The binder covers a surface rich in aromatic side chains, formed by helices, neighboring strands and a loop bearing an aspartate. That surface belongs to a histone acetyltransferase from Tatumella, and the binder is an antibody Fv.

Target sequence: MAVKYQKVDPQMDLFEVYKEHMQPFIQDLFGWDEQFQKQGFSRALRREDFRWVIIDDVKAGIIHRQAENENIKISLLVIFRQFQRRGYGYRLMTSLVDSTGAGKTLTWNCLKNNVPALALYDKIEATERTETDYFYCYTYQNPRLVRNQ

Starting design: VH: EVQLVESGAEVKKPGASVKVSCKASGYRFTVGFMHWVRQAPGQRLEWMGWIDSINGKTKYSQKFQDRVTITRDTSASTAYMELSSLRSEDTAIYYCARSGERVFGNQPPVSTGGFDYWGQGTLVTVSS VL: QSALTQPASVSGSPGQSITISCTGTSSDIGDDDYVSWFQQHPGKAPKLMLYDVSNRPSGVSSRFSGSKSGNTASLTISGLQAEDEADYYCSSGTSSNTVVFGGGTKLTVL

Here is the predicted structure of the unmutated complex.
Amino acid sequence: MAVKYQKVDPQMDLFEVYKEHMQPFIQDLFGWDEQFQKQGFSRALRREDFRWVIIDDVKAGIIHRQAENENIKISLLVIFRQFQRRGYGYRLMTSLVDSTGAGKTLTWNCLKNNVPALALYDKIEATERTETDYFYCYTYQNPRLVRNQ
Amino acid sequence: EVQLVESGAEVKKPGASVKVSCKASGYRFTVGFMHWVRQAPGQRLEWMGWIDSINGKTKYSQKFQDRVTITRDTSASTAYMELSSLRSEDTAIYYCARSGERVFGNQPPVSTGGFDYWGQGTLVTVSS
Amino acid sequence: QSALTQPASVSGSPGQSITISCTGTSSDIGDDDYVSWFQQHPGKAPKLMLYDVSNRPSGVSSRFSGSKSGNTASLTISGLQAEDEADYYCSSGTSSNTVVFGGGTKLTVL
Repeated sequence: MAVKYQKVDPQMDLFEVYKEHMQPFIQDLFGWDEQFQKQGFSRALRREDFRWVIIDDVKAGIIHRQAENENIKISLLVIFRQFQRRGYGYRLMTSLVDSTGAGKTLTWNCLKNNVPALALYDKIEATERTETDYFYCYTYQNPRLVRNQ
Repeated sequence: EVQLVESGAEVKKPGASVKVSCKASGYRFTVGFMHWVRQAPGQRLEWMGWIDSINGKTKYSQKFQDRVTITRDTSASTAYMELSSLRSEDTAIYYCARSGERVFGNQPPVSTGGFDYWGQGTLVTVSS
Repeated sequence: QSALTQPASVSGSPGQSITISCTGTSSDIGDDDYVSWFQQHPGKAPKLMLYDVSNRPSGVSSRFSGSKSGNTASLTISGLQAEDEADYYCSSGTSSNTVVFGGGTKLTVL
């Protein structure tokens, strides 16, 4: 079945979804500052850009994407715990890569201590993986396939 | 118990250089930044620069950029500040102070807004 | 030179409240919430009292509070006590990832 997206419920506590997913990794490296995290969430992640990720007719997770000219940036990708390790993350990422148009890019970052997510992302045929002090940074670029004859 | 312990007081002549050390303990040295801040007698605090502990990149105040060099040794958990071409107006107490880093989501890190731990200060006296 | 302006001195009596201002530009205070406040007693290193405008580190009394309006940050000390007599400095991060301090304010308690 194709991956489908649906707008999230207006009443859904998206910050708690973010917190449950990210807090273990952020706490491990930096410590968790609740006020900073809430401020960052409200400033950086517009609610209208969140979608349910629907795979096999179930709401398997949440995604937040930001369009930036010729690039789509994945800001947050969560597969809920009960659906993890069932290939849903791989199907989602493959779908995002496959839907990236010619001459366009798809980017995403992952904390170096987020071992499960890194294992997923290293299976994806990204064009490039670079790194910063705390992140691996992935880029997929759809190559130009044809020139006019 | 986070501690920043600086090297002892120094007396220097004009034109010389001084190198002050700041040994950190009680936290993960490679996370965050080490800043250097000085205070001449009876005067205000002056920010001199920072070093990113993990990668060694630096940023300097315009006032000091031609004379200051900040380095670190991660294996020793120690930062250093070297000030060259000393003048009498460089007589001051030199502090190291740390700031941490915070991350929201998968965005680039930002430093914390405060210097939560300071060294005890190193008096550098420049006189002929 | 400092980019942040503080009054040179303020005074108050025990039990009163006082406010110390810190004024900068949009590029240091106005657009960002990176304002910190430090207390410095004679002969001592500065101590962080507030960060991110209004956040108190663990162990700092709730008598210390902070706010920001436009290009001006404020430190308010309520219920003044003798040990509050010290120099107070504000700082801010700039848009170029540097730090600026205010000129400092001497607080005298009666």

All structures here are computed rather than measured, and every effect reflects how a structure prediction model rates the interface. HC and LC mark the binder's heavy and light chains, each numbered sequentially. Every mutant is built on and compared with the reference, the best design so far.

Problem: What happens with HC F104S, in CDR-H3?

Solution: The mutant ranks far lower. The phenylalanine nestles against target Y18, F36, Q37, G40, F41, A44 and L45, a largely hydrophobic patch. With serine, the model cannot place the binder reliably, probably because a small polar group leaves that patch unfilled.

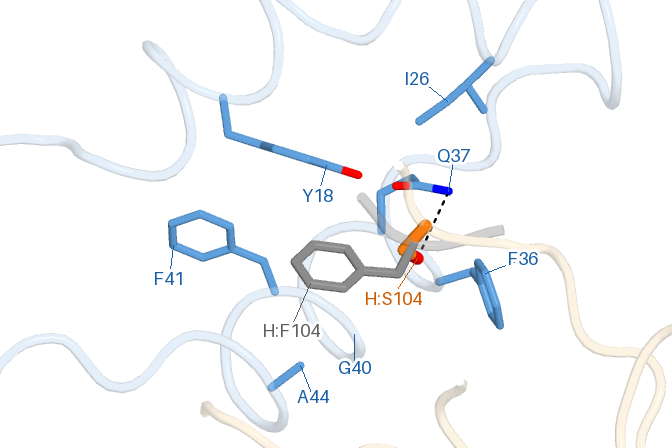
HC F104S, with the old side chain gray, the new one orange, and target residues including Y18, F36 and F41 blue. The close-ups each come from a single predicted structure, whose polar contacts are dashed; only those that persist from model to model count as bonds in the text.

Problem: How does HC V103A, one position earlier, fare?

Solution: It is expected to hurt. Valine rests against target F30 and F135, while its backbone hydrogen bonds to target Q37. Alanine keeps that bond and the F30 contact but no longer reaches F135, suggesting that valine's branches provide useful packing.

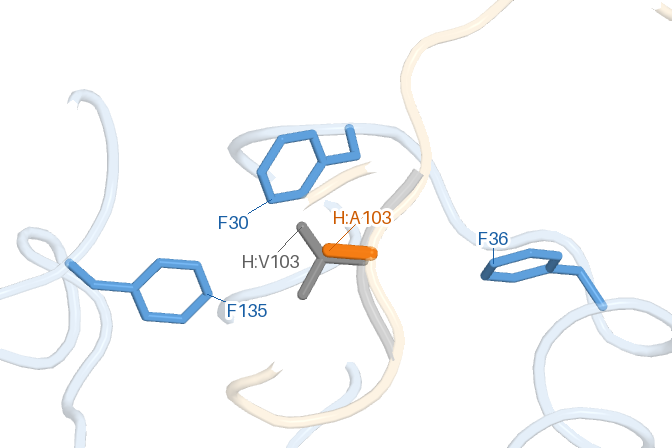
HC V103A with target F30, F36 and F135.

Problem: What does HC N106Y do in the same loop?

Solution: The predicted effect is negative. Asparagine lies against target N109 and F135 and makes a backbone hydrogen bond to N109. The larger tyrosine may not fit, though the mutant's structure is too uncertain to tell.

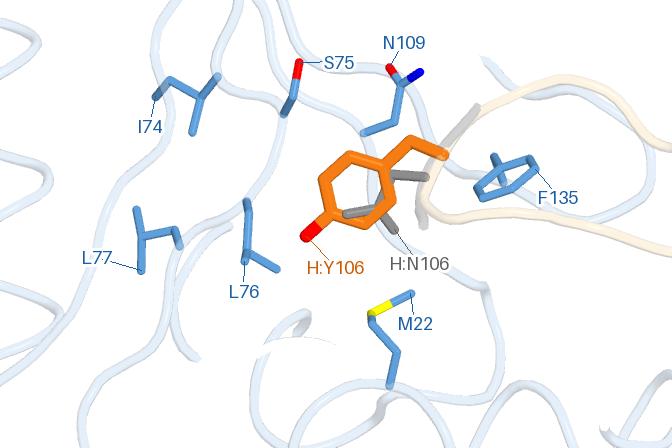
HC N106Y among target residues including M22, S75, N109 and F135.

Problem: What about HC Q107L/LC Y51F, in CDR-H3 and the light chain framework?

Solution: This mutant is expected to be a much weaker binder. HC Q107 only grazes target A44 and F135, as LC Y51 does target D33. Both mutations remove polar groups, and no dependable complex emerges. Such marginal contacts do not explain the drop.

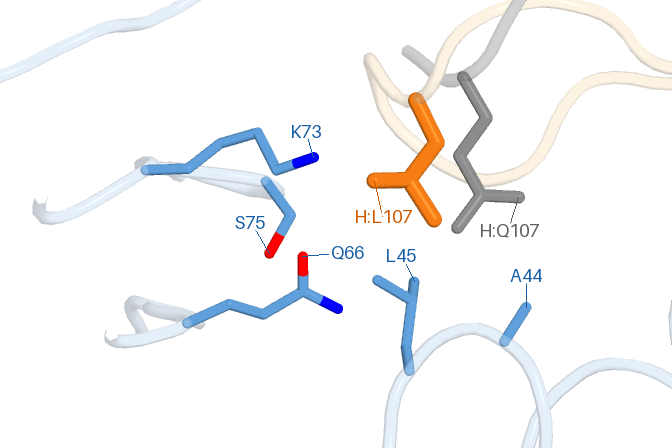
HC Q107L with target A44, L45, Q66, K73 and S75.

Problem: How does CDR-H3 respond to HC V103E/N106R?

Solution: The pair is predicted to diminish binding sharply. Charged side chains replace those that lay against target F30, N109 and F135, and the binder's placement becomes uncertain. Burying charge could be costly here, but neither mutation can be singled out.

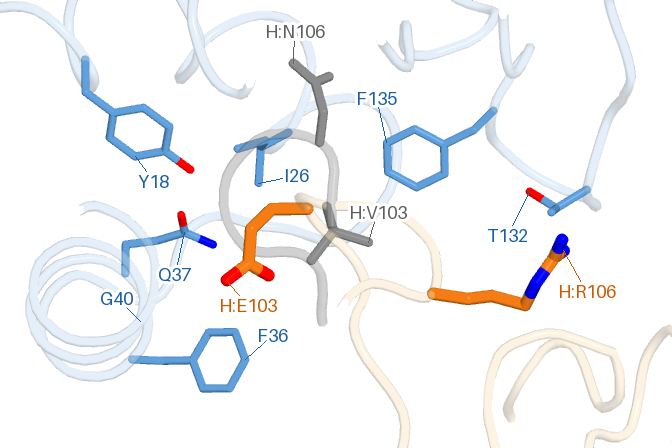
HC V103E/N106R near target residues including Y18, F36, Q37 and F135.

Problem: Where does HC R102Y/V103Q, also in CDR-H3, rank?

Solution: It ranks far lower. In the reference, the arginine leans on target F36 and the valine on target F30 and F135. The mutant gives no trustworthy arrangement. The lost charge, the more polar residue at HC 103, or both may be responsible.

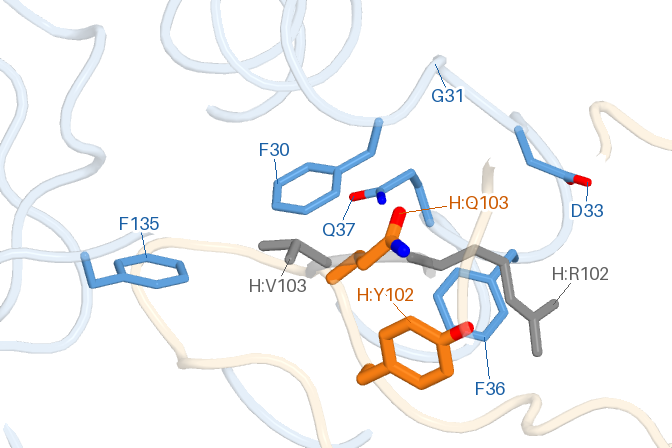
HC R102Y/V103Q with target residues including F30, D33, F36 and F135.

Problem: What is the effect of HC F104W/G105L?

Solution: The predicted effect is strongly negative. The phenylalanine occupies the hydrophobic patch, and the glycine backbone hydrogen bonds to target Y18. With both enlarged, the model finds no convincing fit, perhaps because this part of CDR-H3 becomes overcrowded.

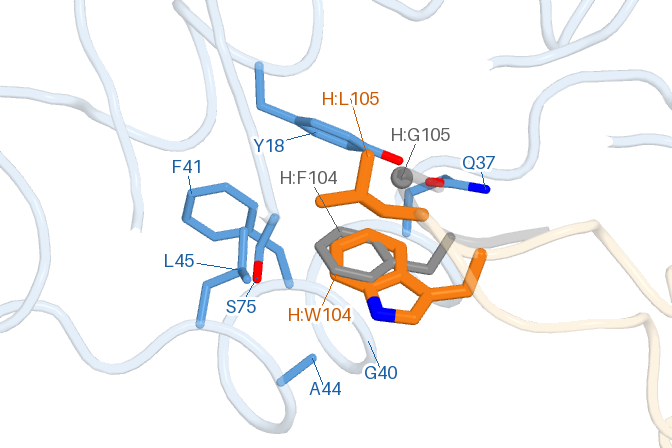
HC F104W/G105L beside target residues including Y18, G40, F41 and L45.

Problem: How does HC I54K/G100R, spanning CDR-H2 and CDR-H3, compare?

Solution: It ranks far higher and becomes the reference. Isoleucine merely touched target D133, whereas lysine forms a salt bridge with it and also reaches target Y134. The arginine hydrogen bonds to the backbone of target F30, where glycine had no consistent contact. Meanwhile, target Q35 trades its hydrogen bond with LC N55 for a backbone one with LC R56. Charge pairing plausibly contributes, but the two mutations arrive together, so their shares are unknown.

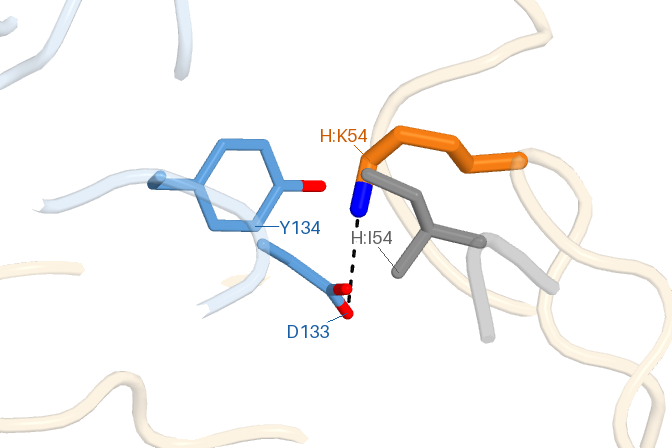
HC I54K with target D133 and Y134.

Problem: What follows from HC R100L/G105D in CDR-H3?

Solution: It is expected to hurt badly. The old residues hydrogen bond to the target F30 backbone and target Y18, respectively, and the mutant cannot be positioned with confidence. Leucine lacks arginine's hydrogen bond donors, while aspartate adds bulk and charge beside a hydrophobic patch. Either could matter.

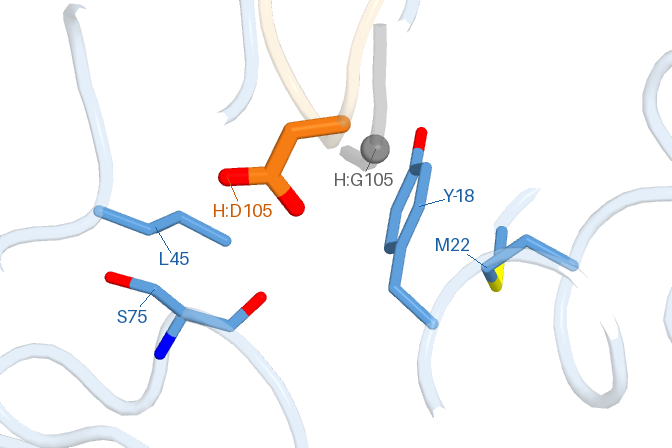
HC G105D with target Y18, M22, L45 and S75.

Problem: What does HC E101H, in CDR-H3, change?

Solution: It is predicted to boost binding and is carried forward. Histidine lies against target F30 and Y134 as glutamate did, although the hydrogen bond to Y134 disappears, along with a salt bridge from HC R28 to target D28. Those losses do not explain the gain, but a mostly neutral ring may suit two aromatic neighbors better than a carboxylate.

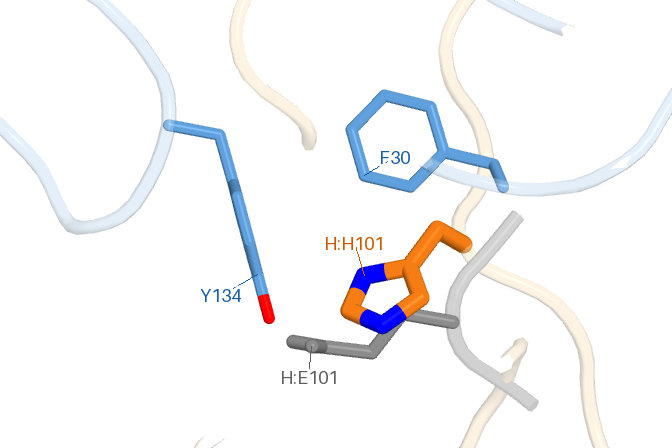
HC E101H with target F30 and Y134.

Problem: How does HC F104T fare on this reference?

Solution: A much weaker binder is expected. Phenylalanine now contacts target F36, Q37, G40 and A44, and threonine retains only G40. Its short side chain apparently cannot span this face of the helix.

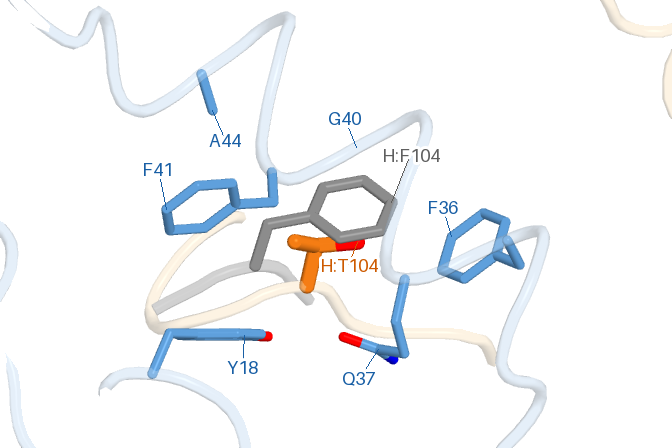
HC F104T with target residues including F36, Q37, G40 and A44.

Problem: What about HC R100L/G105I?

Solution: The mutant ranks far lower. Neither arginine nor leucine at HC 100 holds a consistent target contact in this background. Isoleucine gains packing with target Y18, M22 and L45, but glycine's backbone bond to Y18 is gone. HC N55 also loses its bond to target D133, and HC H101 its contact with target Y134, suggesting that the binder shifts.

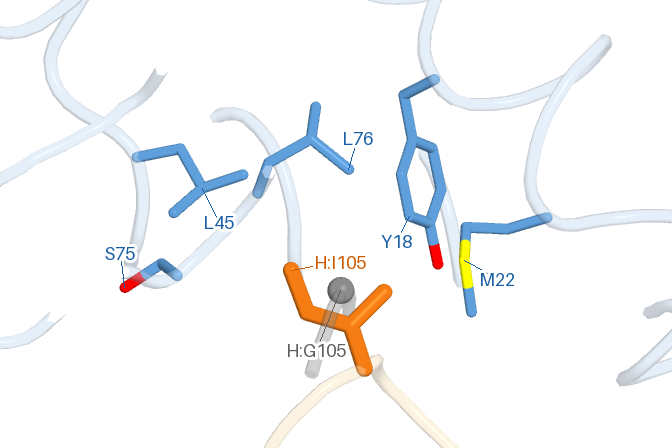
HC G105I with target Y18, M22, L45, S75 and L76.

Problem: What does HC R100I do alone?

Solution: It is predicted to diminish binding greatly. Isoleucine gains a contact with target D33, and HC P109 one with target F30. Yet HC D52, N55 and H101 all lose their interactions with target D133 or Y134. Although the arginine has no steady partner, it may support the binder's orientation through its charge or the shape of CDR-H3.

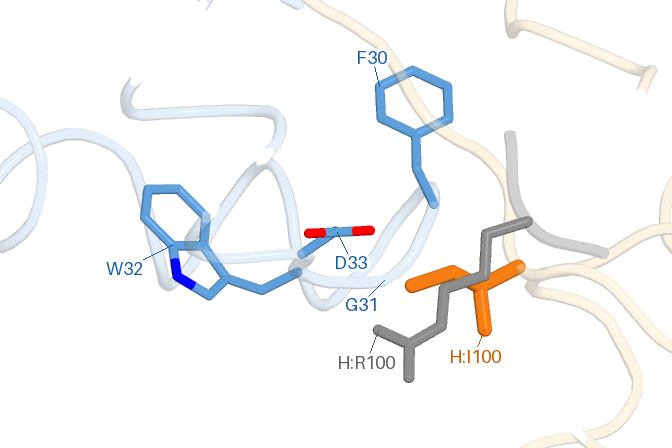
HC R100I, with the old binder overlaid on the new pose, beside target F30, G31, W32 and D33.

Problem: Where does HC N55S, in CDR-H2, land?

Solution: It ranks lower. Asparagine hydrogen bonds to target D133, while serine only brushes D133 and Y134. Serine is polar too, but probably too short to make the bond.

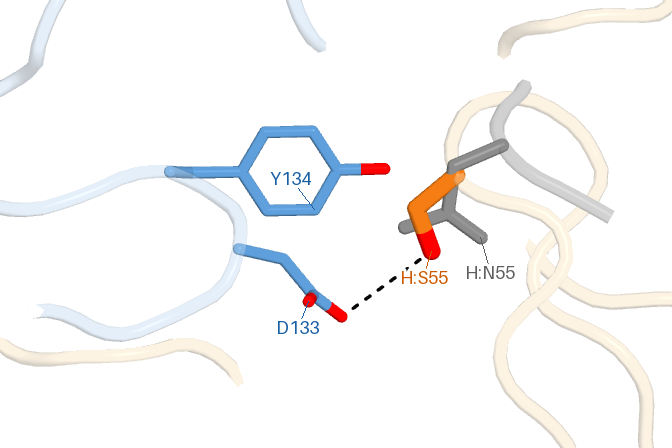
HC N55S with target D133 and Y134.

Problem: What is predicted for HC F104A?

Solution: The predicted effect is strongly negative. The ring's packing against target F36, Q37, G40 and A44 gives way to glancing contacts with Y18, G40 and A44. New contacts appear elsewhere, including HC K54 with target L29, but hydrogen bonds to target D133 and Q37 vanish. The ring seems to anchor the wider interface.

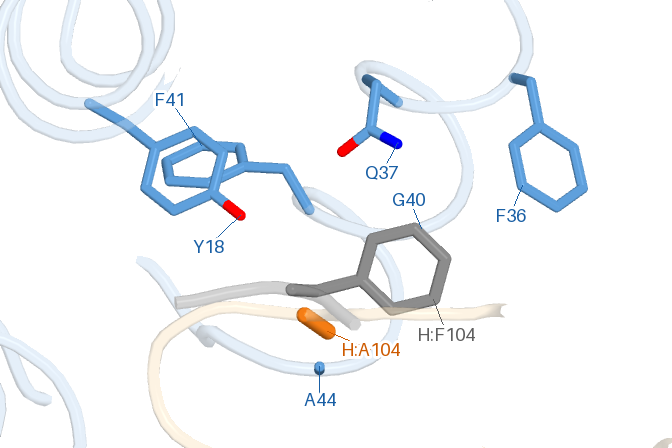
HC F104A with target residues including Y18, F36, G40 and A44.

The best design overall is HC I54K/G100R/E101H, which ranks far higher than the start and has a confidently predicted interface.

Final sequence: VH: EVQLVESGAEVKKPGASVKVSCKASGYRFTVGFMHWVRQAPGQRLEWMGWIDSKNGKTKYSQKFQDRVTITRDTSASTAYMELSSLRSEDTAIYYCARSRHRVFGNQPPVSTGGFDYWGQGTLVTVSS VL: QSALTQPASVSGSPGQSITISCTGTSSDIGDDDYVSWFQQHPGKAPKLMLYDVSNRPSGVSSRFSGSKSGNTASLTISGLQAEDEADYYCSSGTSSNTVVFGGGTKLTVL

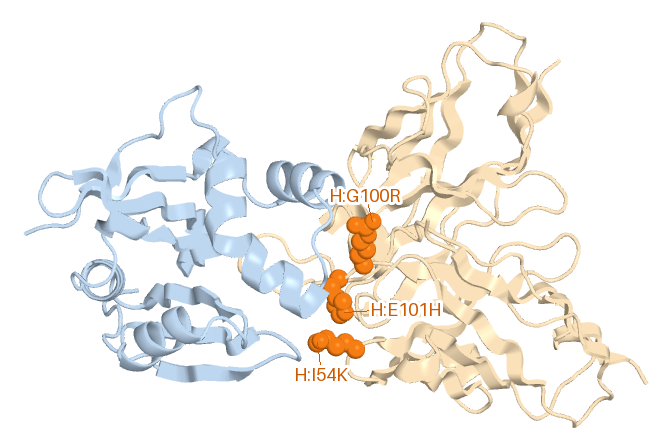
The final complex, with the target pale blue, the binder pale orange and the side chains of HC I54K/G100R/E101H as orange spheres.

Against this target, the predictions favor an interface carried by CDR-H3: phenylalanine at HC 104 against the helix spanning target F36 to A44, valine at HC 103 beside target F30, and histidine at HC 101 against target F30 and Y134. They also favor keeping HC G105 and N106, with their backbone bonds to target Y18 and N109, although the glycine is only ever changed alongside another residue.

Around this core, the preference is for polar and positive side chains: asparagine at HC 55 to bond with target D133, and lysine at HC 54 together with arginine at HC 100. The basis for that pair's advantage is uncertain, since the final model shows the lysine only resting on target Y134 and the arginine without a stable partner. The changes to avoid are shrinking HC 55, 103 or 104, putting an aliphatic residue at HC 100, and probably adding bulk or charge anywhere from HC 103 to 106.